Q: The target is Excinuclease ABC subunit B from Roseobacteraceae: MKWVIALAPLAVMAACASPQQQCLSNATQDLRINAFLIAQTEANLERGFAIDQQQRVTRRPTFCRTEDNGFRFGCADVRVRNVAVPQAINLETERDTLDQLLATRAQLQRRTDTAVAECRRMFPA

The starting nanobody is: QLQLVESGGGLVQAGGSMRLSCAASRNIRSFEVGWHRQAPGKQRELVAKILVFATIYLDSVKGRFTISRDNTKNTVYLQMNSLKVEDTAVYYCAALVVGGLLRYWGQGTQVTVSS

Structure prediction before any mutation:
């Protein structure tokens, strides 16, 4: 009895962004950056300090699966994680940062709307 | 990885001008780039920073210093005018991608303002 293995076409799901998606991503980048910085700056002002992220590497013995479906202890569990570390800030410059980010938000929104419309015109779905 | 190289420091008379450059090894448009300074015995302090849509200055340098960016050259500049003796410090360029984990630092350039 022969199996007919239909080789499905290799999944082309290594999907590249379409030209429209690439255009939209570039067009919205500045607005997304502005929104992130506003939120971060507001949080820093509310706390009174910034949070710097540092990587911490930890190494723990742990259980791991053996090839015969068992478990053993003593395997290395190496984890890389971000550790939040308080950082001093100058509150005056942080407020100035927030003020400037807010002042440019409406202009960035308008520029983004125009660029998005152009992306859809140049690269229709 | 990002490498930053400062240049343009040196000795200048009070009231003079100097321009510092920070050359980056790759495009820095999406980075927060700042100039920091550290005088002997003092803590390092932010002097100026530039973002896509904002420039921020330490109050004591407002009106005298100007930060700018040329994205085609991957370079950030600090124009320093009306220099004072208290501006004497090692000036460092620092860059952080927005949302990133690691701030990159240059080696620093000495600025000395003589009376």

A: All structures and outcomes here are computed, with no experimental confirmation.

Q: The first design makes the binder edits T55N and L101I. T55 has a backbone hydrogen bond to target Q100, and binder L101 rests on target Q53. Which way does predicted affinity shift?

A: Downward. No reliable pose emerges, so neither edit can be singled out.

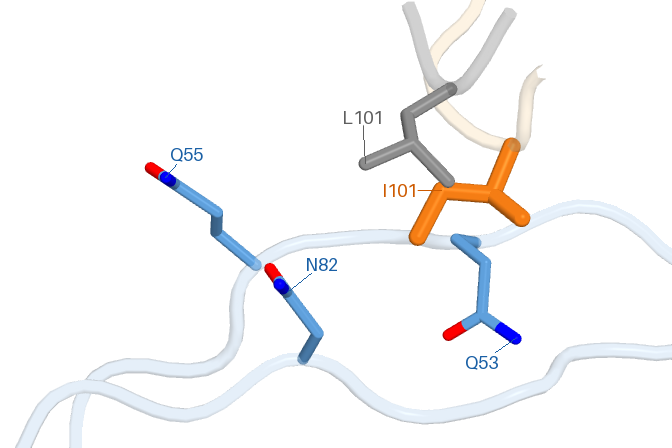
L101I near target Q53, Q55 and N82, with the old side chain gray, the new one orange and target residues blue. In every panel, a dashed line is a polar contact in that particular model; the discussion ignores those that don't recur across predictions.

Q: Y57W enlarges a ring that only grazes target T93. Is binding predicted to improve?

A: No, it is far worse, with no dependable pose. That faint contact doesn't explain the loss.

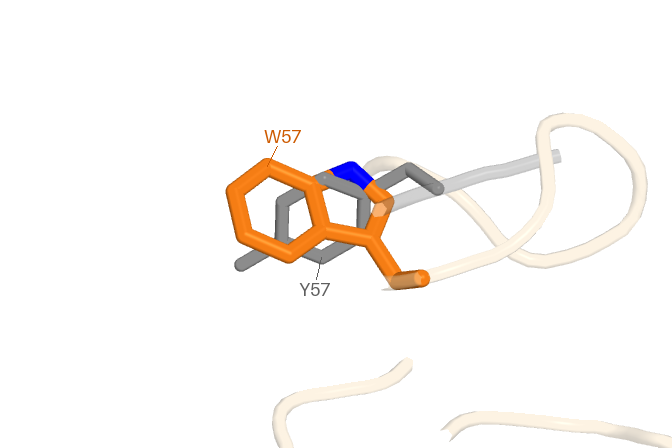
Y57W, with no target residue close enough to draw.

Q: F53H changes a ring lying against target D30, T104 and L108. Claim: predicted binding improves. Agree or disagree?

A: Disagree; it worsens, and the pose is uncertain. Histidine may be too polar for the surface around target L108.

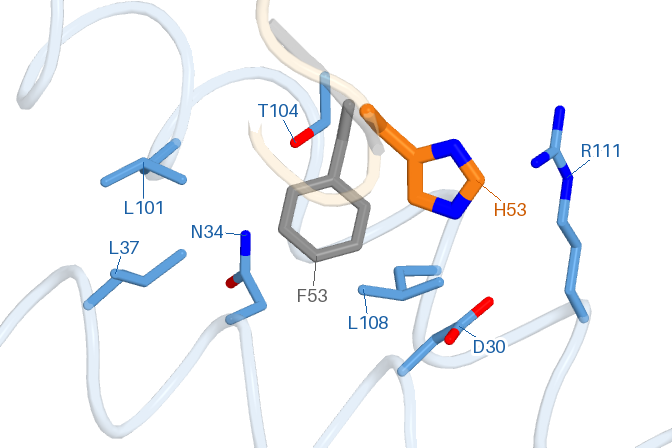
F53H among target residues including D30, T104 and L108.

Q: K49R replaces a lysine resting on target T97. Is the predicted effect enhancing, neutral or detrimental?

A: Detrimental, with no convincing placement. The charge is preserved, so arginine's broader tip may be the problem.

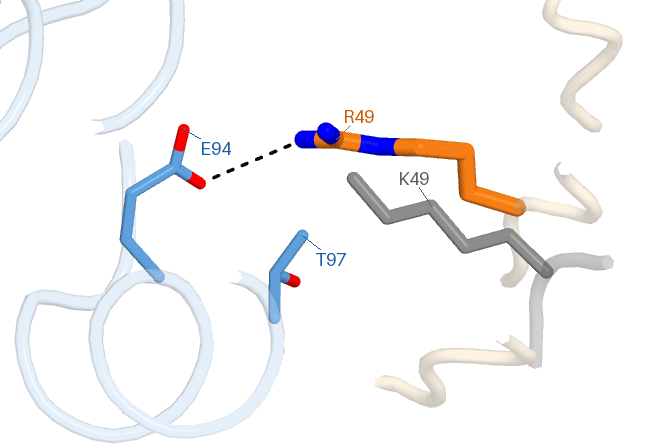
K49R beside target E94 and T97.

Q: Take L51Y with T55Q. L51 contacts target L37, and T55 has its backbone bond to target Q100. Where does predicted affinity go?

A: Down, and the pose is unresolved. Tyrosine might crowd the target's helices, but its effect isn't isolated.

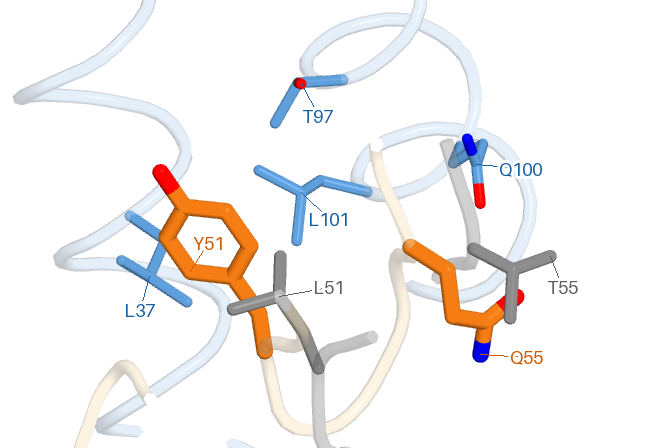
L51Y and T55Q with target L37, T97, Q100 and L101.

Q: In V52L with F53L, the valine brushes target D30, while the phenylalanine meets target D30, T104 and L108. Is binding expected to improve?

A: Yes, and this becomes the baseline. L52 sits against target D30, I33 and N34, and L53 against target T104, Q107, L108 and R111. The leucines plausibly fit one helix each, though the binder's T55 loses its backbone bond.

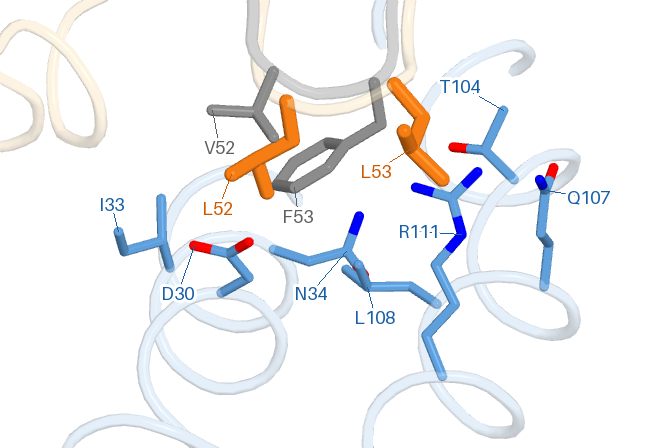
V52L and F53L with target D30, I33, N34, T104, Q107, L108 and R111.

Q: Next come A54H and T55N. A54 touches target Q100 and L101, while T55 now only skims that glutamine. Claim: this beats the baseline. Agree?

A: Disagree; predicted binding is worse. H54 meets target Q100 and T104, N55 has no stable partner, and binder L51 leaves target L37. Histidine's bulk may disturb the neighboring packing.

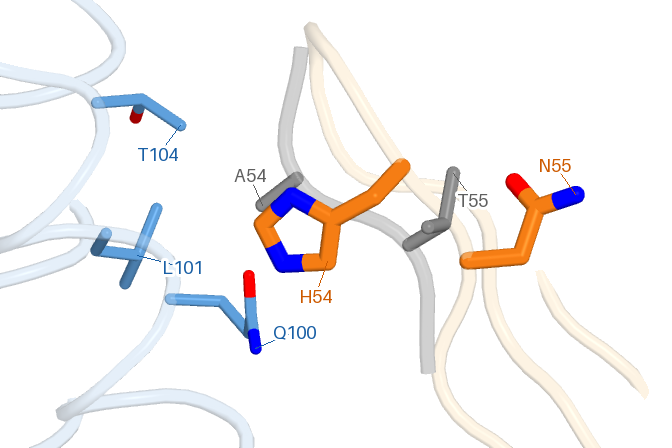
A54H and T55N near target Q100, L101 and T104.

Q: L51F and I56Q alter the leucine on target L37 and the isoleucine on target D96 and T97. How would you classify the predicted effect?

A: Strongly detrimental, with no trustworthy pose. Crowding at 51, lost nonpolar packing at 56, or both could be responsible.

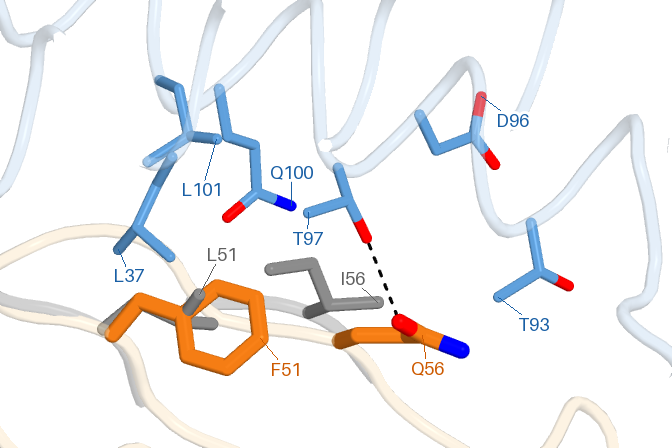
L51F and I56Q with target residues including L37, D96 and T97.

Q: Consider L52I with L53N. L52 covers target D30, I33 and N34, and L53 covers target T104, Q107, L108 and R111. Which way does affinity move?

A: It is predicted to drop. I52 loses target N34, and N53 only brushes target Q100, T104 and L108. A small polar amide probably substitutes poorly for leucine there, though both edits may contribute.

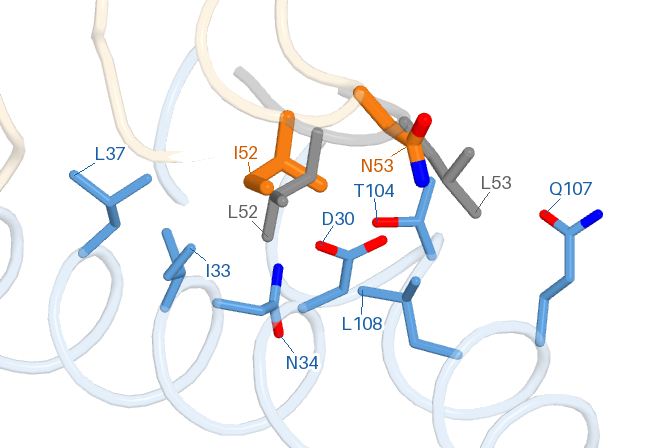
L52I and L53N with target residues including D30, I33, T104 and L108.

Q: G99Y adds a side chain in CDR3, where glycine scarcely reaches target F36 and Q40. Is predicted binding better?

A: Yes, far better, making this the baseline. Y99 lies against target I33 and F36, and binder L101 also reaches that phenylalanine. Covering this hydrophobic patch likely explains the gain.

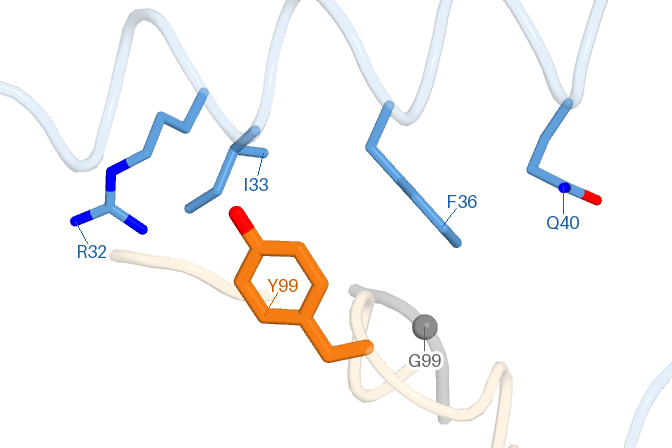
G99Y beside target R32, I33, F36 and Q40.

Q: R103N replaces an arginine that leans on target D52, forms a salt bridge with it, and bonds backbone to backbone with target Q53. Claim: binding improves. Agree?

A: Disagree; it is predicted to be far worse. N103 holds no lasting contact, and the pose shifts. The charge pair probably anchors CDR3 to the target's strand.

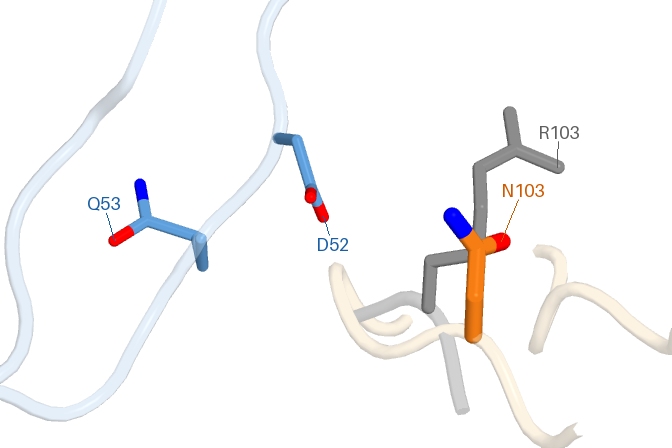
R103N near target D52 and Q53.

Q: R29K and L52V change the arginine salt-bridged to target D30 and the leucine on target D30, I33 and N34. Enhancing, neutral or detrimental?

A: Neutral in the prediction, so the baseline stays. K29 has no stable contact, while V52 meets target D30, I33 and L108. That salt bridge seems dispensable here.

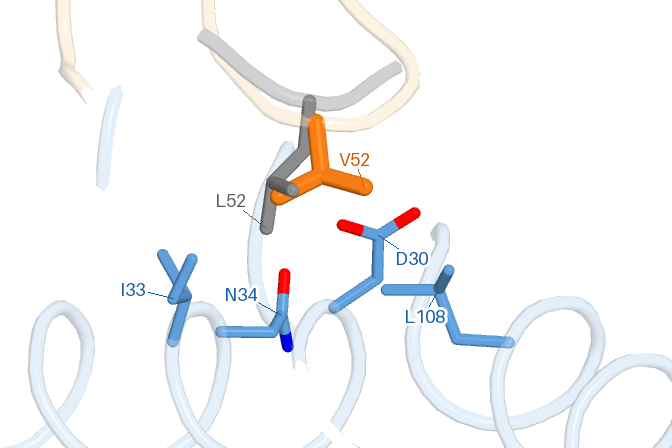
L52V with target D30, I33, N34 and L108.

Q: K49S shortens a lysine that now both touches and hydrogen-bonds to target T97. Which direction for predicted affinity?

A: Sharply downward. S49 makes no steady contact, and the binder shifts. Since arginine also fares worse, lysine's combination of reach and slimness probably matters.

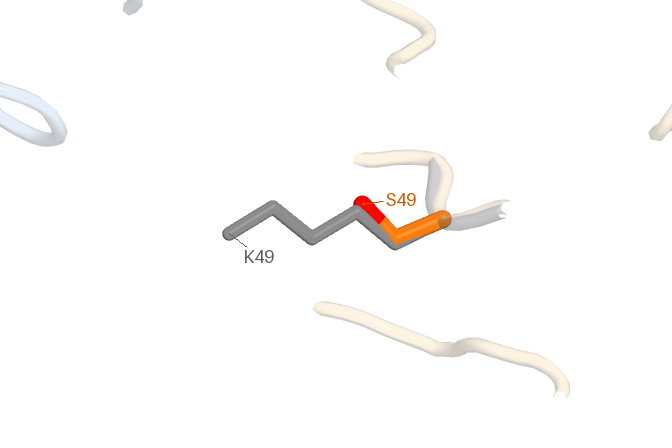
K49S, with the old binder laid onto the new pose and no target residue close enough to draw.

Q: For S30N with I56Y, the serine grazes target Q29 and I33, and the isoleucine lies along target T93, D96 and T97. Does modelled binding improve?

A: No, it is much worse, without a reliable pose. Tyrosine may be too bulky against that helix, but S30N could contribute.

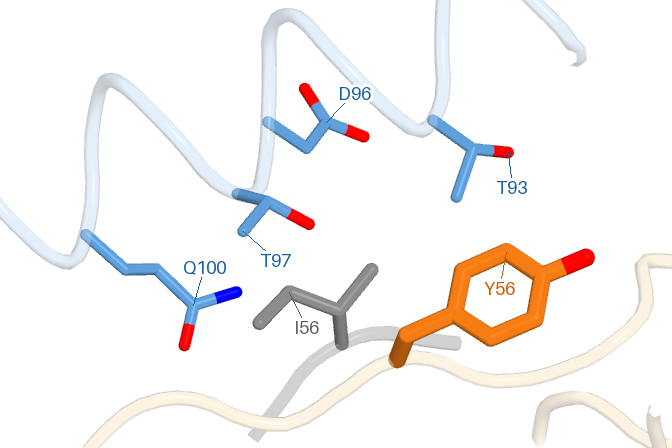
I56Y beside target T93, D96, T97 and Q100.

Q: Now L58A with L102Q. L58 skims target N90 and T93, and L102 rests along target Q53, Q54 and Q55. Claim: this outdoes the baseline. Agree?

A: Disagree; expected binding is weaker. Neither new residue keeps a stable contact, and binder L101 leaves target F36. Lost packing is a plausible cause.

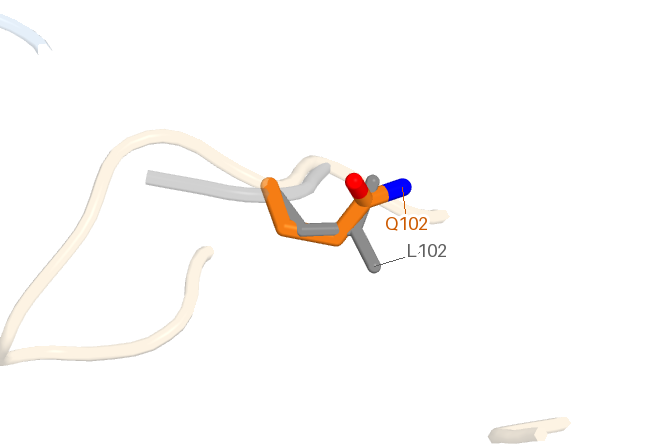
L102Q, with the old binder overlaid on the new pose and no target residue within drawing range.

Q: L51V and Y99M change the leucine on target L37 and the tyrosine on target I33 and F36. How do you classify the predicted effect?

A: Enhancing, and both enter the baseline. Each keeps its partners, and binder L52 adds target L108. Flexible methionine or compact valine may allow a closer fit, though such similar contacts explain little.

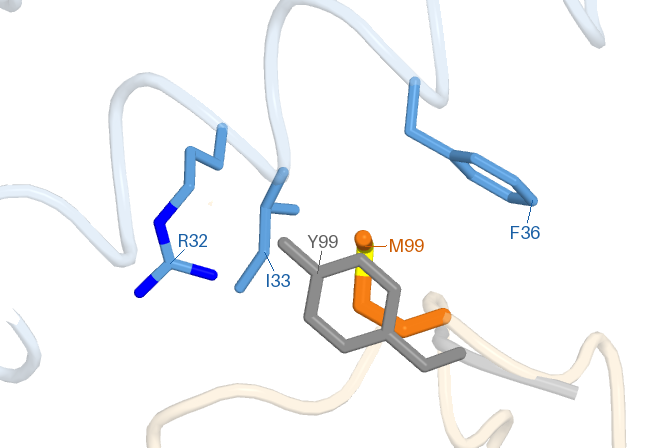
Y99M near target R32, I33 and F36.

Q: Take L52M with L102S. L52 meets target D30, I33, N34 and L108, while L102 now just brushes target Q53, Q54 and Q55. Where does predicted affinity head?

A: Downward. M52 trades target L108 for target L37 and L101, and S102 only grazes target Q53. Binder V51 loses target L37, so methionine may be displacing its neighbor.

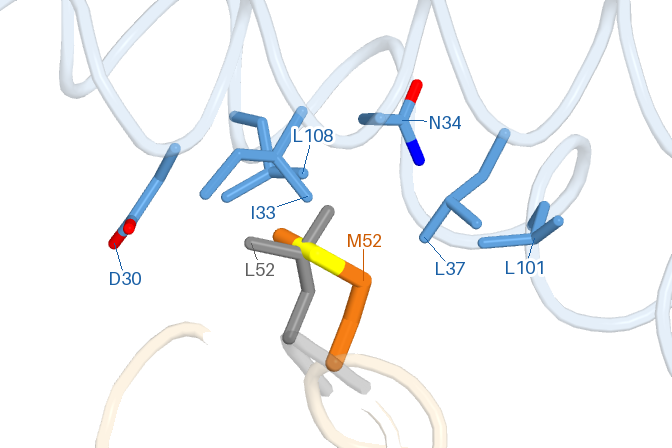
L52M with target D30, I33, N34, L37, L101 and L108.

Q: What about R29L with V98N? R29 hydrogen-bonds to target Q29 and pairs with target D30, and V98 nestles against target I33, F36 and L37. Is predicted binding better?

A: No, far worse. Neither replacement holds a contact. Losing R29 is tolerated in the R29K design, so a polar residue on the hydrophobic patch is the likelier cause, though it isn't isolated.

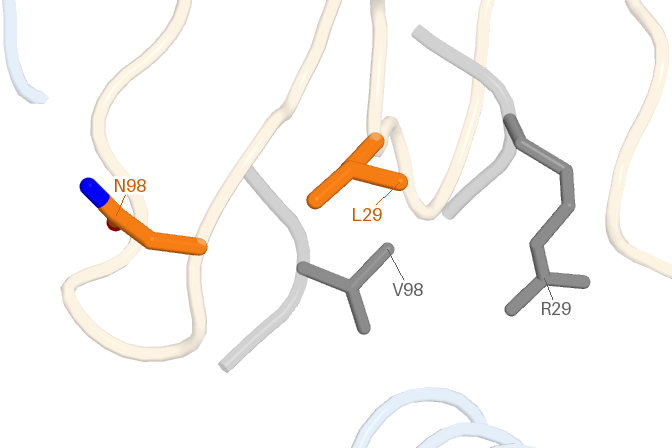
V98N and R29L, with the old binder laid onto the new pose and no target residue near enough to show.

Q: T55K and L102Q replace the threonine backbone-bonded to target Q100 and the leucine skimming target Q53, Q54 and Q55. Claim: this binds better. Agree?

A: Disagree; it is predicted to be about equal, so the baseline stays. K55 keeps the bond, plausibly because a backbone bond needs no particular side chain, and Q102 settles against target Q55.

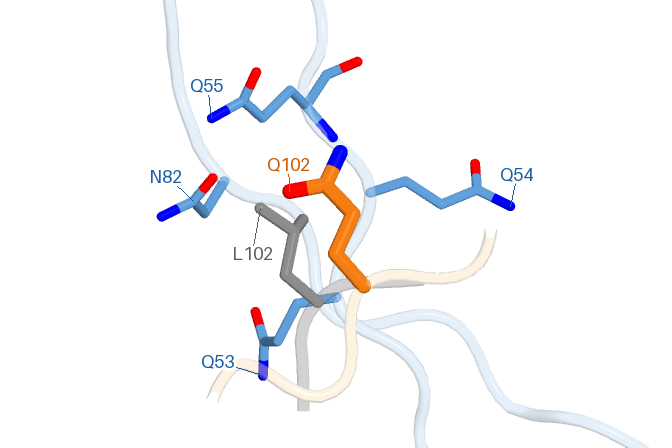
L102Q beside target Q53, Q54, Q55 and N82.

Q: Which design ranks best overall?

A: The one carrying L51V, V52L, F53L and G99M relative to the start. It has a confidently modelled interface and is predicted to bind far better: QLQLVESGGGLVQAGGSMRLSCAASRNIRSFEVGWHRQAPGKQRELVAKIVLLATIYLDSVKGRFTISRDNTKNTVYLQMNSLKVEDTAVYYCAALVVMGLLRYWGQGTQVTVSS

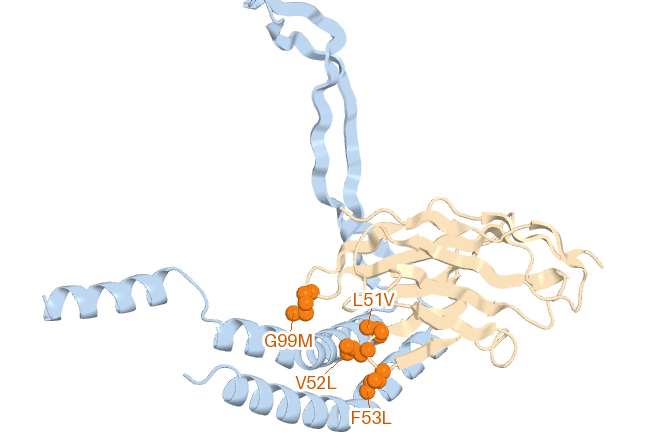
The final complex, with the target pale blue, the binder pale orange and side chains that differ from the start as orange spheres.

Q: What does this target want from a binder?

A: The predictions favor hydrophobic cover for target I33, F36 and L37, supplied by valine at binder position 98 and methionine or tyrosine at 99. In CDR2 they favor nonaromatic, nonpolar side chains against the helices: V51, L52, L53, A54 and I56. They also favor two charged anchors, K49 reaching target T97 and R103 pairing with target D52.

They disfavor shortening either anchor, arginine at 49, polar residues at 53 and tryptophan at 57. Aromatics at 51, histidine at 54, glutamine or tyrosine at 56 and asparagine at 98 also look unfavorable, though only from paired edits. Binder positions 29, 55 and 102 appear more forgiving, depending on the accompanying edit.